# Shaping an antibody Fv against Sphingomonas TonB

A helical glutamate stood at the center of the site on the energy transducer TonB from Sphingomonas. Beside it lay a phenylalanine, with an aspartate one turn along and a proline-rich loop nearby. All structures and binding outcomes here came from computational prediction, and none was measured in an experiment.

Target sequence: MPRLVSGRIKGSDIPEFVLDTGFRGVVGVRYRVETNGRVTGCTIARSSGSALMDQATCRAIEKRFRYDPWRDAAGKPVRSTVLRDQQWDIDPPAVDR

Starting antibody Fv: VH: DVQLQESGPGLVKPSQSLSLTCTVTGYSITSGYTWNWIRQFPGNKLEWMGYILSEGDTAYNPSLKSRISITRDTSKNQFFLQLNSVTTEDTATYYCAIRREEFDYWGQGTLVTVSA VL: DIVLTQSPTIMSVSPGEKVTLTCSASSSLNTNALYWYQQKPGSSPKVWIYSASNLASGVPARFSGSGSGTSYSLTISSMEAEDAASYFCLQLLSYPKTFGGGTKLELK

The predicted pose of the binder on its target:
Amino acid sequence: MPRLVSGRIKGSDIPEFVLDTGFRGVVGVRYRVETNGRVTGCTIARSSGSALMDQATCRAIEKRFRYDPWRDAAGKPVRSTVLRDQQWDIDPPAVDR
Amino acid sequence: DVQLQESGPGLVKPSQSLSLTCTVTGYSITSGYTWNWIRQFPGNKLEWMGYILSEGDTAYNPSLKSRISITRDTSKNQFFLQLNSVTTEDTATYYCAIRREEFDYWGQGTLVTVSA
Amino acid sequence: DIVLTQSPTIMSVSPGEKVTLTCSASSSLNTNALYWYQQKPGSSPKVWIYSASNLASGVPARFSGSGSGTSYSLTISSMEAEDAASYFCLQLLSYPKTFGGGTKLELK
């Protein structure tokens, strides 16, 4: 399996109104790790119930994640597929009152 | 009460940098709000410039991305705008603001004129 | 970028008249992402309606918001002098977040 070496999803990767309303859920994603370690072809394997959060998750992973790619027996980088469950646990900010 | 106050020079020469400070009282800038810079041009058009989040991540309007920087000093409860390479088209009233669902807090705004 | 179009740019209405201000989006929005702001001369904008239809604290009941998809409205059931202001819509769905060009509402 390829190894994630850098990148994290940031708050600015999601629609801003979600930062206000909050969101809890899991997005199951499937994507390709290319031989250069970049992520492409992200699709939703299991919806969180929010199409917006599903799409934002894929977009963020493609933008942010960098992998050490999988290698064959000769050590040559090969394209691989990753399945990942992305947990979201966004609480709305405390009200100042 | 939460209050925001913009401060900085009101006059900036073309090609220089515009630097503004937002001083926040009554609430910590490390909270879960978006901490924004917004400007209003002559003619009343509003433009979101960018924000800094409570965890320090930033997001910028792509129209400004090569010129804009938003930073903060959590010990002073302040966040800052820097806009490089200004032109007369950057003349505007600059606001700092926090936005939360039904509650917004905006500073009073500061006019910055870019003129030779 | 999502473009929000507000027309007309200026609207003059008599006291007591019903007012409808419109905001048209270049692509479909979630209603939770559409806000309205009121701004009076010399003051900063204030959130007036959030999530398309919810009145912000202190907003008179004569105001209402509605809409979905690409078409949103702010309605004043009976124009009062204090309602004369500029009104802006804002979308929070896609970055950069964008404002409409505004409608200046004047008392005739």
């Amino acid at each position: 399996m390829p190894r994630l070496v850098s990148g994290r999803i940031k708050g600015s990767d999601i629609p801003e109104f979600v930062l206000d309303t909050g969101f809890r859920g899991v997005v199951g994603v499937r994507y390709r790790v290319e031989t250069n370690g970049r992520v492409t072809g992200c699709t939703i394997a299991r919806s969180s119930g929010s199409a917006l959060m599903d799409q934002a998750t894929c977009r963020a992973i493609e933008k942010r994640f960098r992998y050490d790619p999988w290698r064959d027996a000769a050590g040559k980088p090969v394209r691989s597929t990753v399945l990942r469950d992305q947990q979201w646990d966004i609480d709305p900010p405390a009200v100042d009152r | 009460d939460v209050q925001l106050q913009e401060s900085g020079p009101g006059l900036v020469k073309p090609s220089q940098s515009l630097s503004l400070t937002c001083t926040v009282t009554g609430y910590s800038i490390t909270s879960g709000y978006t901490w924004n810079w917004i400007r209003q041009f002559p003619g009343n058009k509003l433009e979101w410039m960018g924000y800094i989040l409570s965890e320090g991540d930033t997001a910028y309007n792509p129209s400004l991305k090569s010129r804009i920087s938003i930073t903060r000093d959590t010990s002073k409860n302040q966040f800052f705008l820097q806009l490089n390479s200004v032109t007369t088209e950057d003349t505007a009233t600059y606001y700092c603001a926090i936005r939360r669902e039904e509650f917004d807090y905006w500073g009073q705004g500061t006019l910055v004129t870019v003129s030779a | 970028d999502i473009v929000l179009t507000q027309s007309p740019t200026i609207m003059s209405v008599s006291p007591g008249e019903k007012v409808t201000l419109t905001c048209s989006a270049s692509s479909s929005l979630n209603t939770n992402a559409l806000y309205w702001y009121q701004q009076k001369p010399g003051s900063s904008p204030k959130v007036w309606i959030y999530s398309a239809s919810n009145l912000a604290s202190g907003v008179p009941a004569r105001f209402s918001g509605s809409g979905s998809g690409t078409s949103y409205s702010l309605t004043i059931s009976s124009m009062e002098a204090e309602d004369a202001a500029s009104y802006f819509c804002l979308q929070l769905l896609s970055y950069p977040k964008t404002f409409g060009g505004g409608t200046k509402l004047e008392l005739k």

Residues are numbered sequentially along each chain rather than by an antibody scheme. Binder residues carry VH or VL, and all others belong to the target. A script chose the changes, and each trial modified the best design so far, called the incumbent.

## 1. VL Asn30Glu

VL Asn30, in CDR-L1, rested against Phe17 and Leu52. Computationally, the binder carrying glutamate there bound less favorably than the incumbent. Its position on the target was uncertain, so no new contacts could be read. An uncompensated charge beside two hydrophobic side chains may have been costly.

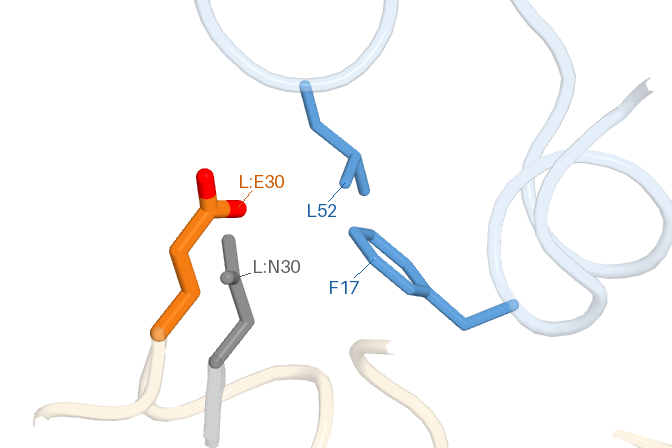
VL Asn30Glu near Phe17 and Leu52, with the old side chain gray, the new one orange and target residues blue. The close-ups each come from a single predicted structure, whose polar contacts are dashed; some don't hold up in repeat predictions, and the text doesn't count them.

## 2. VH Tyr51Asp and VH Arg99Lys

VH Tyr51 in CDR-H2 lay against Glu16, while VH Arg99 in CDR-H3 formed salt bridges with Glu16 and Asp20. The variant was predicted to bind more weakly than the incumbent, and no reliable arrangement emerged. Aspartate might repel Glu16, and lysine spans neighboring carboxylates less readily than arginine, but either change could have been responsible.

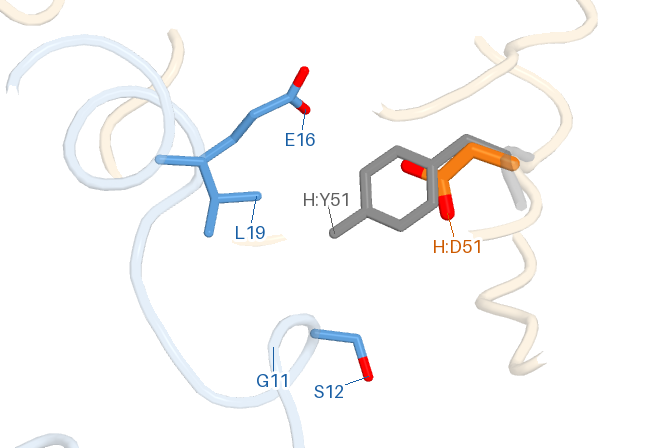
VH Tyr51Asp near Ser12 and Glu16, with the variant laid onto the earlier design's pose.

## 3. VH Arg99His and VL Asn32Val

These changes replaced the arginine bridging Glu16 and Asp20 and a CDR-L1 asparagine touching Phe17. Per the model, binding moved downward, and the complex was poorly defined. Histidine, shorter and mostly neutral, would probably struggle to keep the salt bridges, although the valine's effect was not separated.

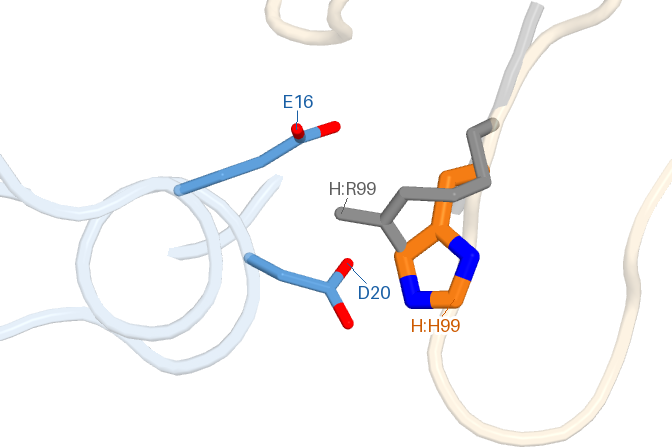
VH Arg99His near Glu16 and Asp20.

## 4. VH Thr34Lys and VH Thr58Ala

VH Thr34 in CDR-H1 hydrogen-bonded to Glu16, and VH Thr58 in CDR-H2 grazed Ser12. Computationally, the pair compared unfavorably with the incumbent and could not be placed with confidence. Lysine complements glutamate in charge, but may have been too long for this spot. The alanine could also have contributed.

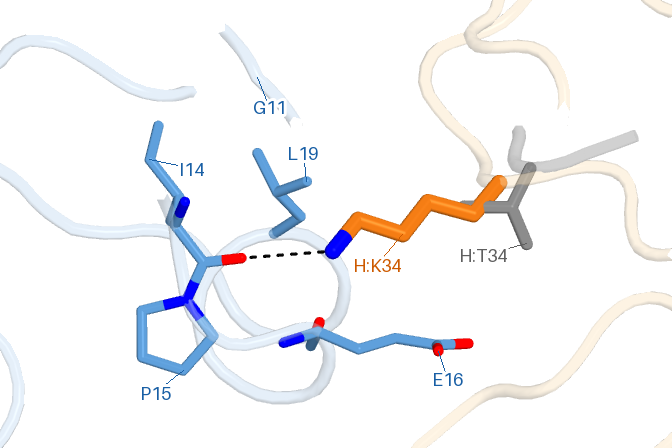
VH Thr34Lys near Pro15, Glu16 and Leu19.

## 5. VH Asp57Ala and VL Tyr35Gln

VH Asp57 in CDR-H2 made a salt bridge with Arg8 and leaned on Lys10, while VL Tyr35 brushed Asp20. Against the incumbent, this variant was the weaker predicted binder, with no dependable placement. Removing an acid from beside basic residues was one plausible cost, and losing the tyrosine was another.

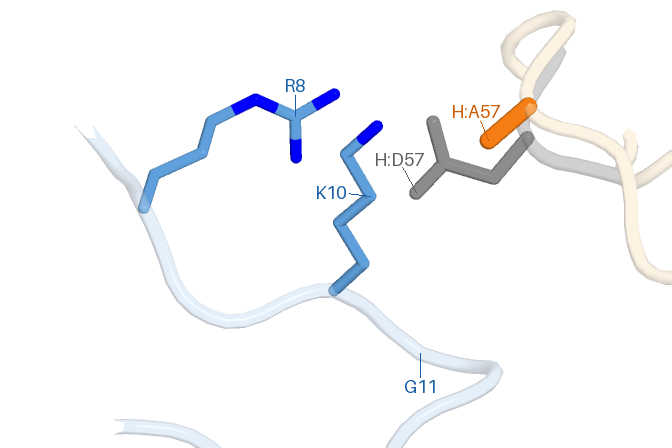
VH Asp57Ala near Arg8 and Lys10, with the variant laid onto the earlier design's pose.

## 6. VH Ser54Tyr

VH Ser54 in CDR-H2 had no consistent contact with the target. With tyrosine there, modelled binding moved downward and the binding mode became uncertain. The contacts offered no explanation, though a bulky ring could have disturbed the loop.

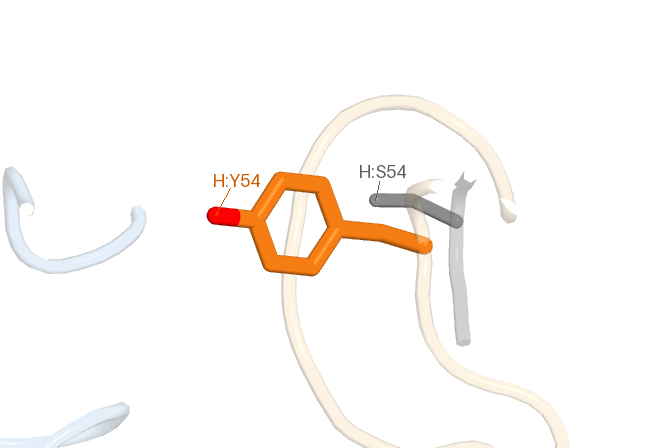
VH Ser54Tyr, with no target residue close enough to be drawn.

## 7. VH Arg100Met

VH Arg100 in CDR-H3 hydrogen-bonded to the backbone of Pro93 and lay along Pro93 and Val95. Computationally, the methionine variant bound less favorably than the incumbent, and its docking was unresolved. Methionine keeps a long, flexible chain but lacks arginine's charge and hydrogen-bond donors, suggesting that the polar tip mattered.

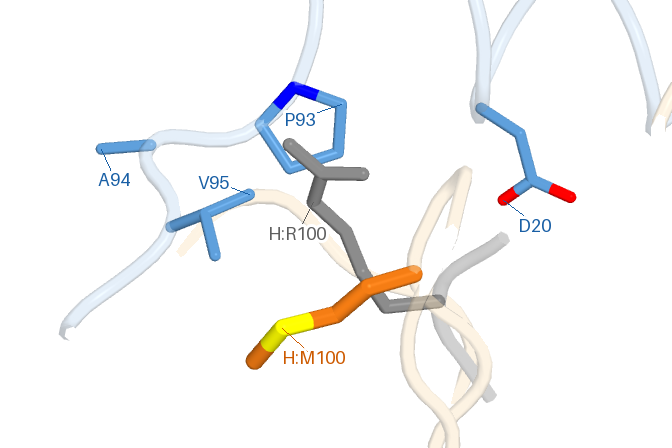
VH Arg100Met near Asp20, Pro93 and Val95.

## 8. VL Asn30Glu and VL Asn32Arg

Both asparagines touched Phe17, and VL Asn30 also reached Leu52. So, this variant versus the incumbent: it was predicted to bind more tightly, and both changes were carried forward.

The new side chains kept those partners, and VH Tyr51 gained contact with Ser12. Since the glutamate alone had lost in trial 1, the arginine apparently made the difference. It may have balanced the neighboring charge or lain favorably against the aromatic ring, but it was never tried alone.

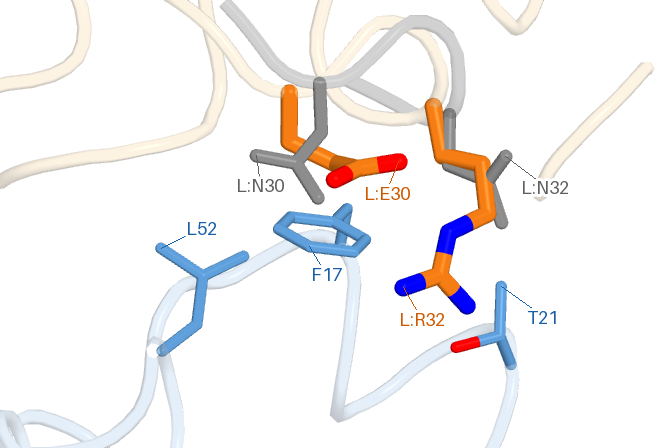
VL Asn30Glu and VL Asn32Arg near Phe17, Thr21 and Leu52.

## 9. VH Tyr33Leu and VH Tyr51Asn

VH Tyr33 in CDR-H1 met Pro93 and hydrogen-bonded to the backbone of Ala94, while VH Tyr51 lay against Ser12 and Glu16. Per the model, binding moved sharply downward, leaving no trustworthy view of the complex. Losing broad aromatic surfaces at separate parts of the site was a likely cause, with each one's share unknown.

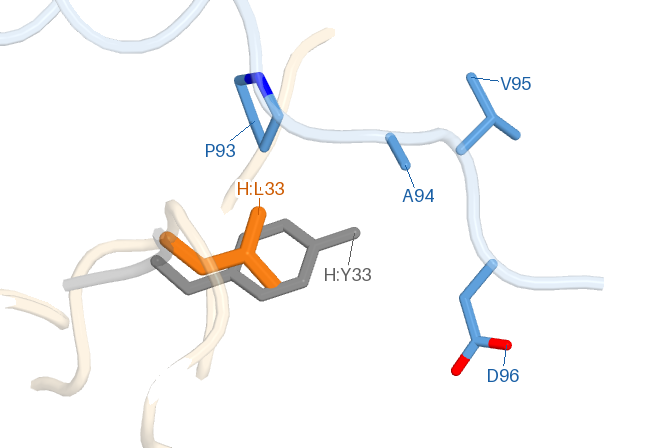
VH Tyr33Leu near Pro93, Ala94 and Val95.

## 10. VH Tyr105Leu and VL Tyr95Met

VH Tyr105 in CDR-H3 only skimmed Asp96. VL Tyr95 in CDR-L3 contacted Ser12 and Glu16 and hydrogen-bonded to the backbone of Ile14. Computationally, the variant bound comparably to the incumbent, which stayed in place.

The leucine made no lasting contact, and the methionine just reached Ser12. VH Tyr33 lost its bond to Ala94 and VH Tyr51 left Glu16, while VH Arg99 settled against Glu16 and VH Arg100 against Pro93. Gains and losses may have cancelled.

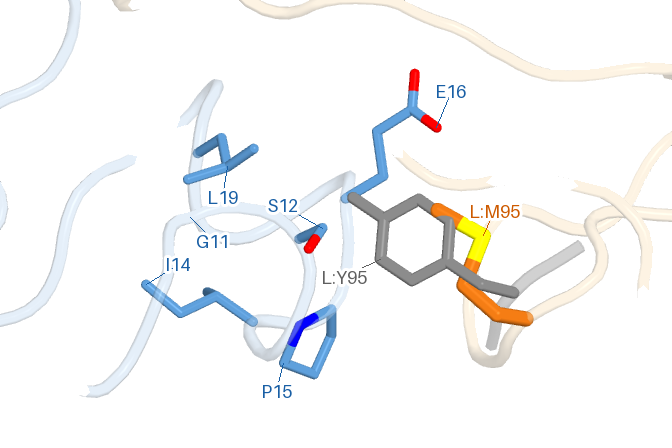
VL Tyr95Met near Ser12, Ile14 and Glu16.

## 11. VH Asp57Glu

This change lengthened the acid that paired with Arg8 and touched Lys10. Of the two designs, the variant was expected to bind more weakly.

Glutamate kept Lys10 and formed hydrogen bonds with Gly11 and Ser12, but the Arg8 salt bridge disappeared, as did VH Tyr51's contact with Ser12. The extra methylene apparently carried the charge away from its best partner.

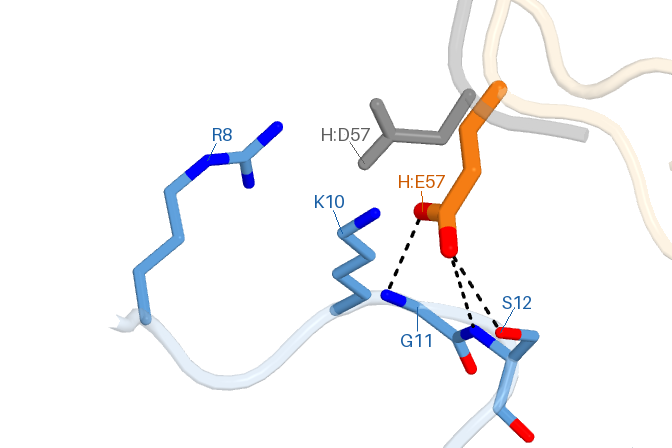
VH Asp57Glu near Arg8, Lys10, Gly11 and Ser12.

## 12. VH Tyr105His

VH Tyr105 had only marginal contact with Asp96. Per the model, histidine moved binding upward, and this variant became the incumbent.

The histidine held no regular target contact. VH Arg99 gained packing against Glu16, and VH Arg100 against Asp20 and Pro93, while VH Tyr33 lost its Ala94 bond and VH Tyr51 left Ser12. An indirect adjustment of CDR-H3 seemed plausible, though similar shifts in trial 10 had brought no net benefit.

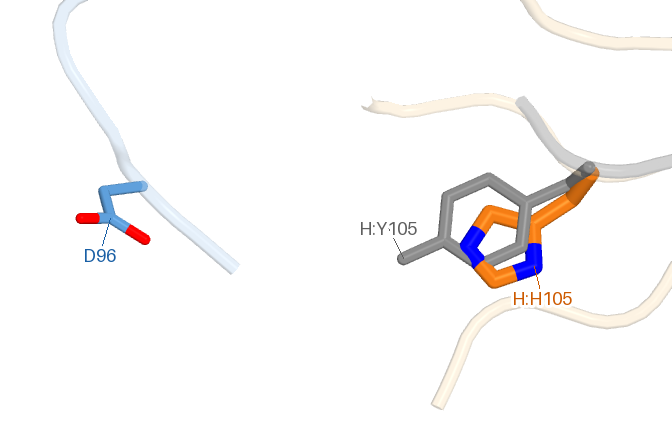
VH Tyr105His near Asp96.

## 13. VH Glu101Phe

VH Glu101 in CDR-H3 lay against Asp20 and hydrogen-bonded to it through its own backbone. Computationally, the phenylalanine variant bound about as well as the incumbent and was not adopted.

The ring contacted Asp20 and Thr21, and VL Tyr95 gained a bond to the backbone of Glu16. Any relief from separating like charges may have been offset by setting a bulky hydrophobic group beside an acid.

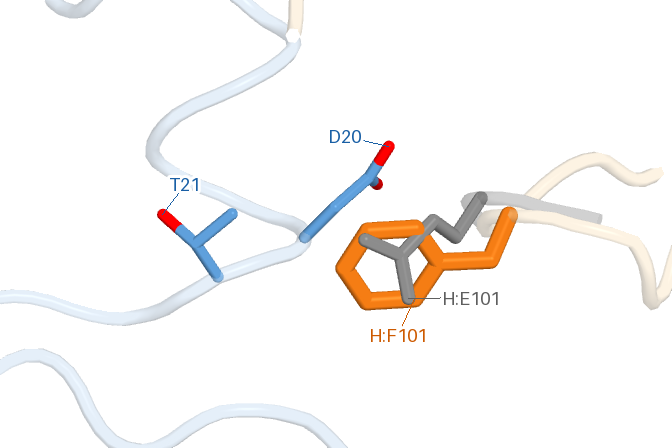
VH Glu101Phe near Asp20 and Thr21.

## 14. VH Ala59Leu and VH Glu101Gly

VH Ala59 in CDR-H2 scarcely reached Ser12, and VH Glu101 sat against Asp20. So, this variant versus the incumbent: predicted binding was much tighter, and both changes were kept.

Leucine packed against Ser12, while glycine preserved the backbone bond to Asp20. VL Arg32 reached Thr21 and VL Tyr95 bonded to Glu16, although VH Thr34 left Glu16 and VH Arg100 left Asp20. Filling a gap at one position and clearing charge and bulk at the other could both have helped.

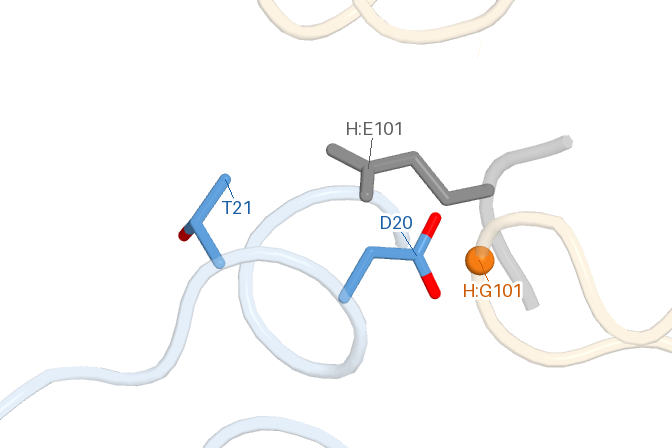
VH Glu101Gly near Asp20 and Thr21.

## 15. VH Gly101Phe and VH His105Tyr

VH Gly101 held Asp20 through its backbone, and VH His105 had no stable target partner. Modelled binding moved steeply downward from the incumbent.

Phenylalanine kept the backbone bond and pressed against Asp20, while the tyrosine stayed clear of the target. VH Arg100 lost its bonds to the Leu19 and Asp91 backbones and ceded Pro93 to VH Tyr33. Together, the larger side chains may have unsettled CDR-H3.

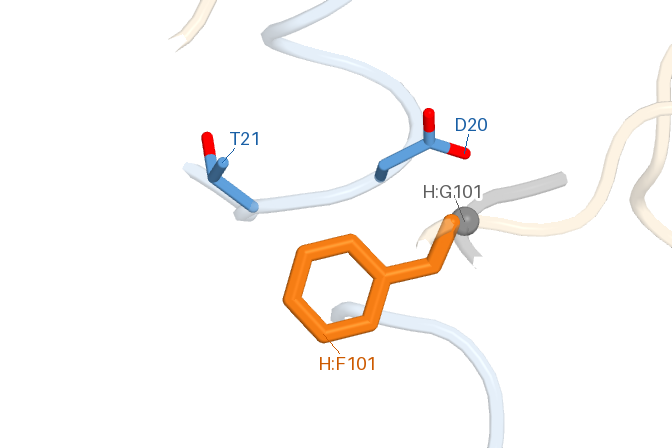
VH Gly101Phe near Asp20 and Thr21.

## 16. VH Gly101Phe and VL Leu93Ala

The glycine's backbone bond to Asp20 was in place, and VL Leu93 in CDR-L3 covered Phe17 and Leu52. Computationally, the binder carrying both changes bound far less favorably than the incumbent.

Phenylalanine again met Asp20, and alanine only grazed Pro15 and Leu52. VH Thr34 and VH Tyr51 regained Glu16, but VH Asp57 lost Arg8 and VH Arg100 lost its backbone partners. That last loss echoed trial 15, hinting that bulk at VH position 101 displaced its neighbor.

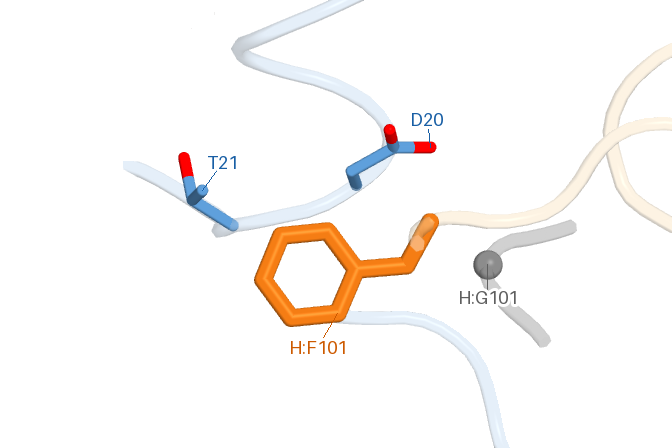
VH Gly101Phe near Asp20 and Thr21.

## 17. VL Leu93Ala

Here the leucine covering Phe17 and Leu52 was shortened on its own. The variant was predicted to bind more weakly than the incumbent.

Alanine kept only faint contact with Pro15, Phe17 and Leu52. VH Asp57 traded Arg8 for Ser12, and VL Tyr95 lost its bond to Glu16. Poorer hydrophobic coverage was the likely cause. The larger drop in trial 16 suggested that the phenylalanine had added its own cost.

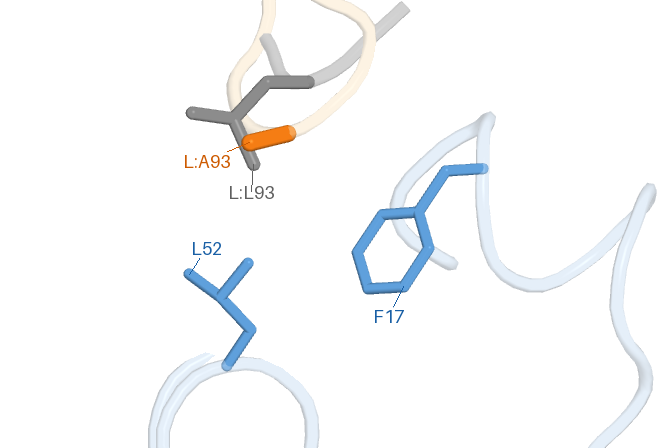
VL Leu93Ala near Phe17 and Leu52.

## 18. VH Tyr33Ile and VL Leu93Ala

VH Tyr33 no longer held a persistent target contact, while VL Leu93 covered Phe17 and Leu52. Per the model, binding moved far downward.

Isoleucine found no partner, and alanine again made only glancing contacts. VH Thr34 and VH Tyr51 returned to Glu16, but VH Asp57 lost Arg8, VH Arg100 lost Asp91 and VL Arg32 lost Thr21. The drop exceeded that of alanine alone, so the tyrosine may have supported the binding loops indirectly.

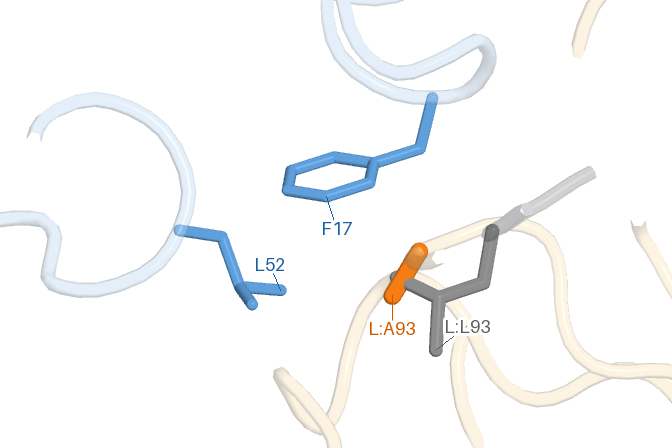
VL Leu93Ala near Phe17 and Leu52.

## The resulting design

The best design came from trial 14 and carried VH Ala59Leu, VH Glu101Gly, VH Tyr105His, VL Asn30Glu and VL Asn32Arg. It was predicted to bind far better than the start, with a confidently modelled interface.

Final sequence: VH: DVQLQESGPGLVKPSQSLSLTCTVTGYSITSGYTWNWIRQFPGNKLEWMGYILSEGDTLYNPSLKSRISITRDTSKNQFFLQLNSVTTEDTATYYCAIRRGEFDHWGQGTLVTVSA VL: DIVLTQSPTIMSVSPGEKVTLTCSASSSLETRALYWYQQKPGSSPKVWIYSASNLASGVPARFSGSGSGTSYSLTISSMEAEDAASYFCLQLLSYPKTFGGGTKLELK

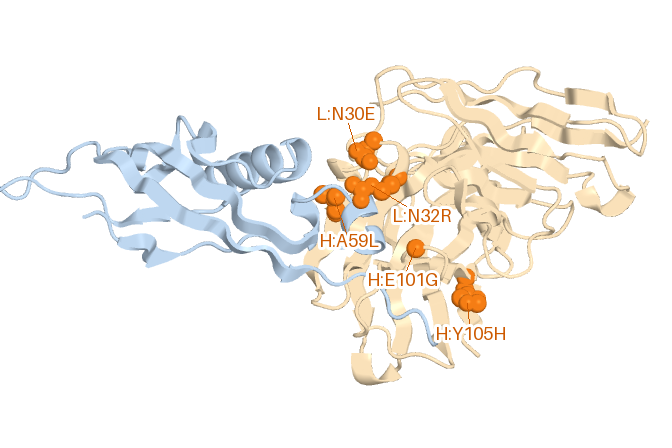
The whole final complex, with the target pale blue, the binder pale orange and side chains that differ from the start as orange spheres.

## What this target wants

The predictions favored positive charge facing the acidic helix: VH Arg99 bridged Glu16 and Asp20, and VL Lys97 also paired with Glu16. VL Tyr95 and VL Tyr35 added hydrogen bonds to Glu16 and Asp20, respectively, and VL Leu92 bonded backbone to backbone with Glu16 and Phe17. Several of these positions were never changed alone, so their roles rested mainly on modelled contacts.

Phe17 and Leu52 favored a substantial hydrophobic side chain at VL Leu93, with VL Glu30 and VL Arg32 alongside as a pair. Arg8 favored the short acid of VH Asp57, and Ser12 accommodated VH Tyr51 and VH Leu59. In CDR-H3, the predictions favored VH Arg100 for reaching target backbone, VH Gly101 for approaching Asp20 without bulk, and VH His105 despite its lack of direct contact.

They argued against VL Glu30 without its arginine, a shortened VL Leu93, a lengthened VH Asp57, methionine for VH Arg100, and rings in place of VH Ser54 or VH Gly101. They also favored keeping VH Tyr33, even when it made no steady contact with the target.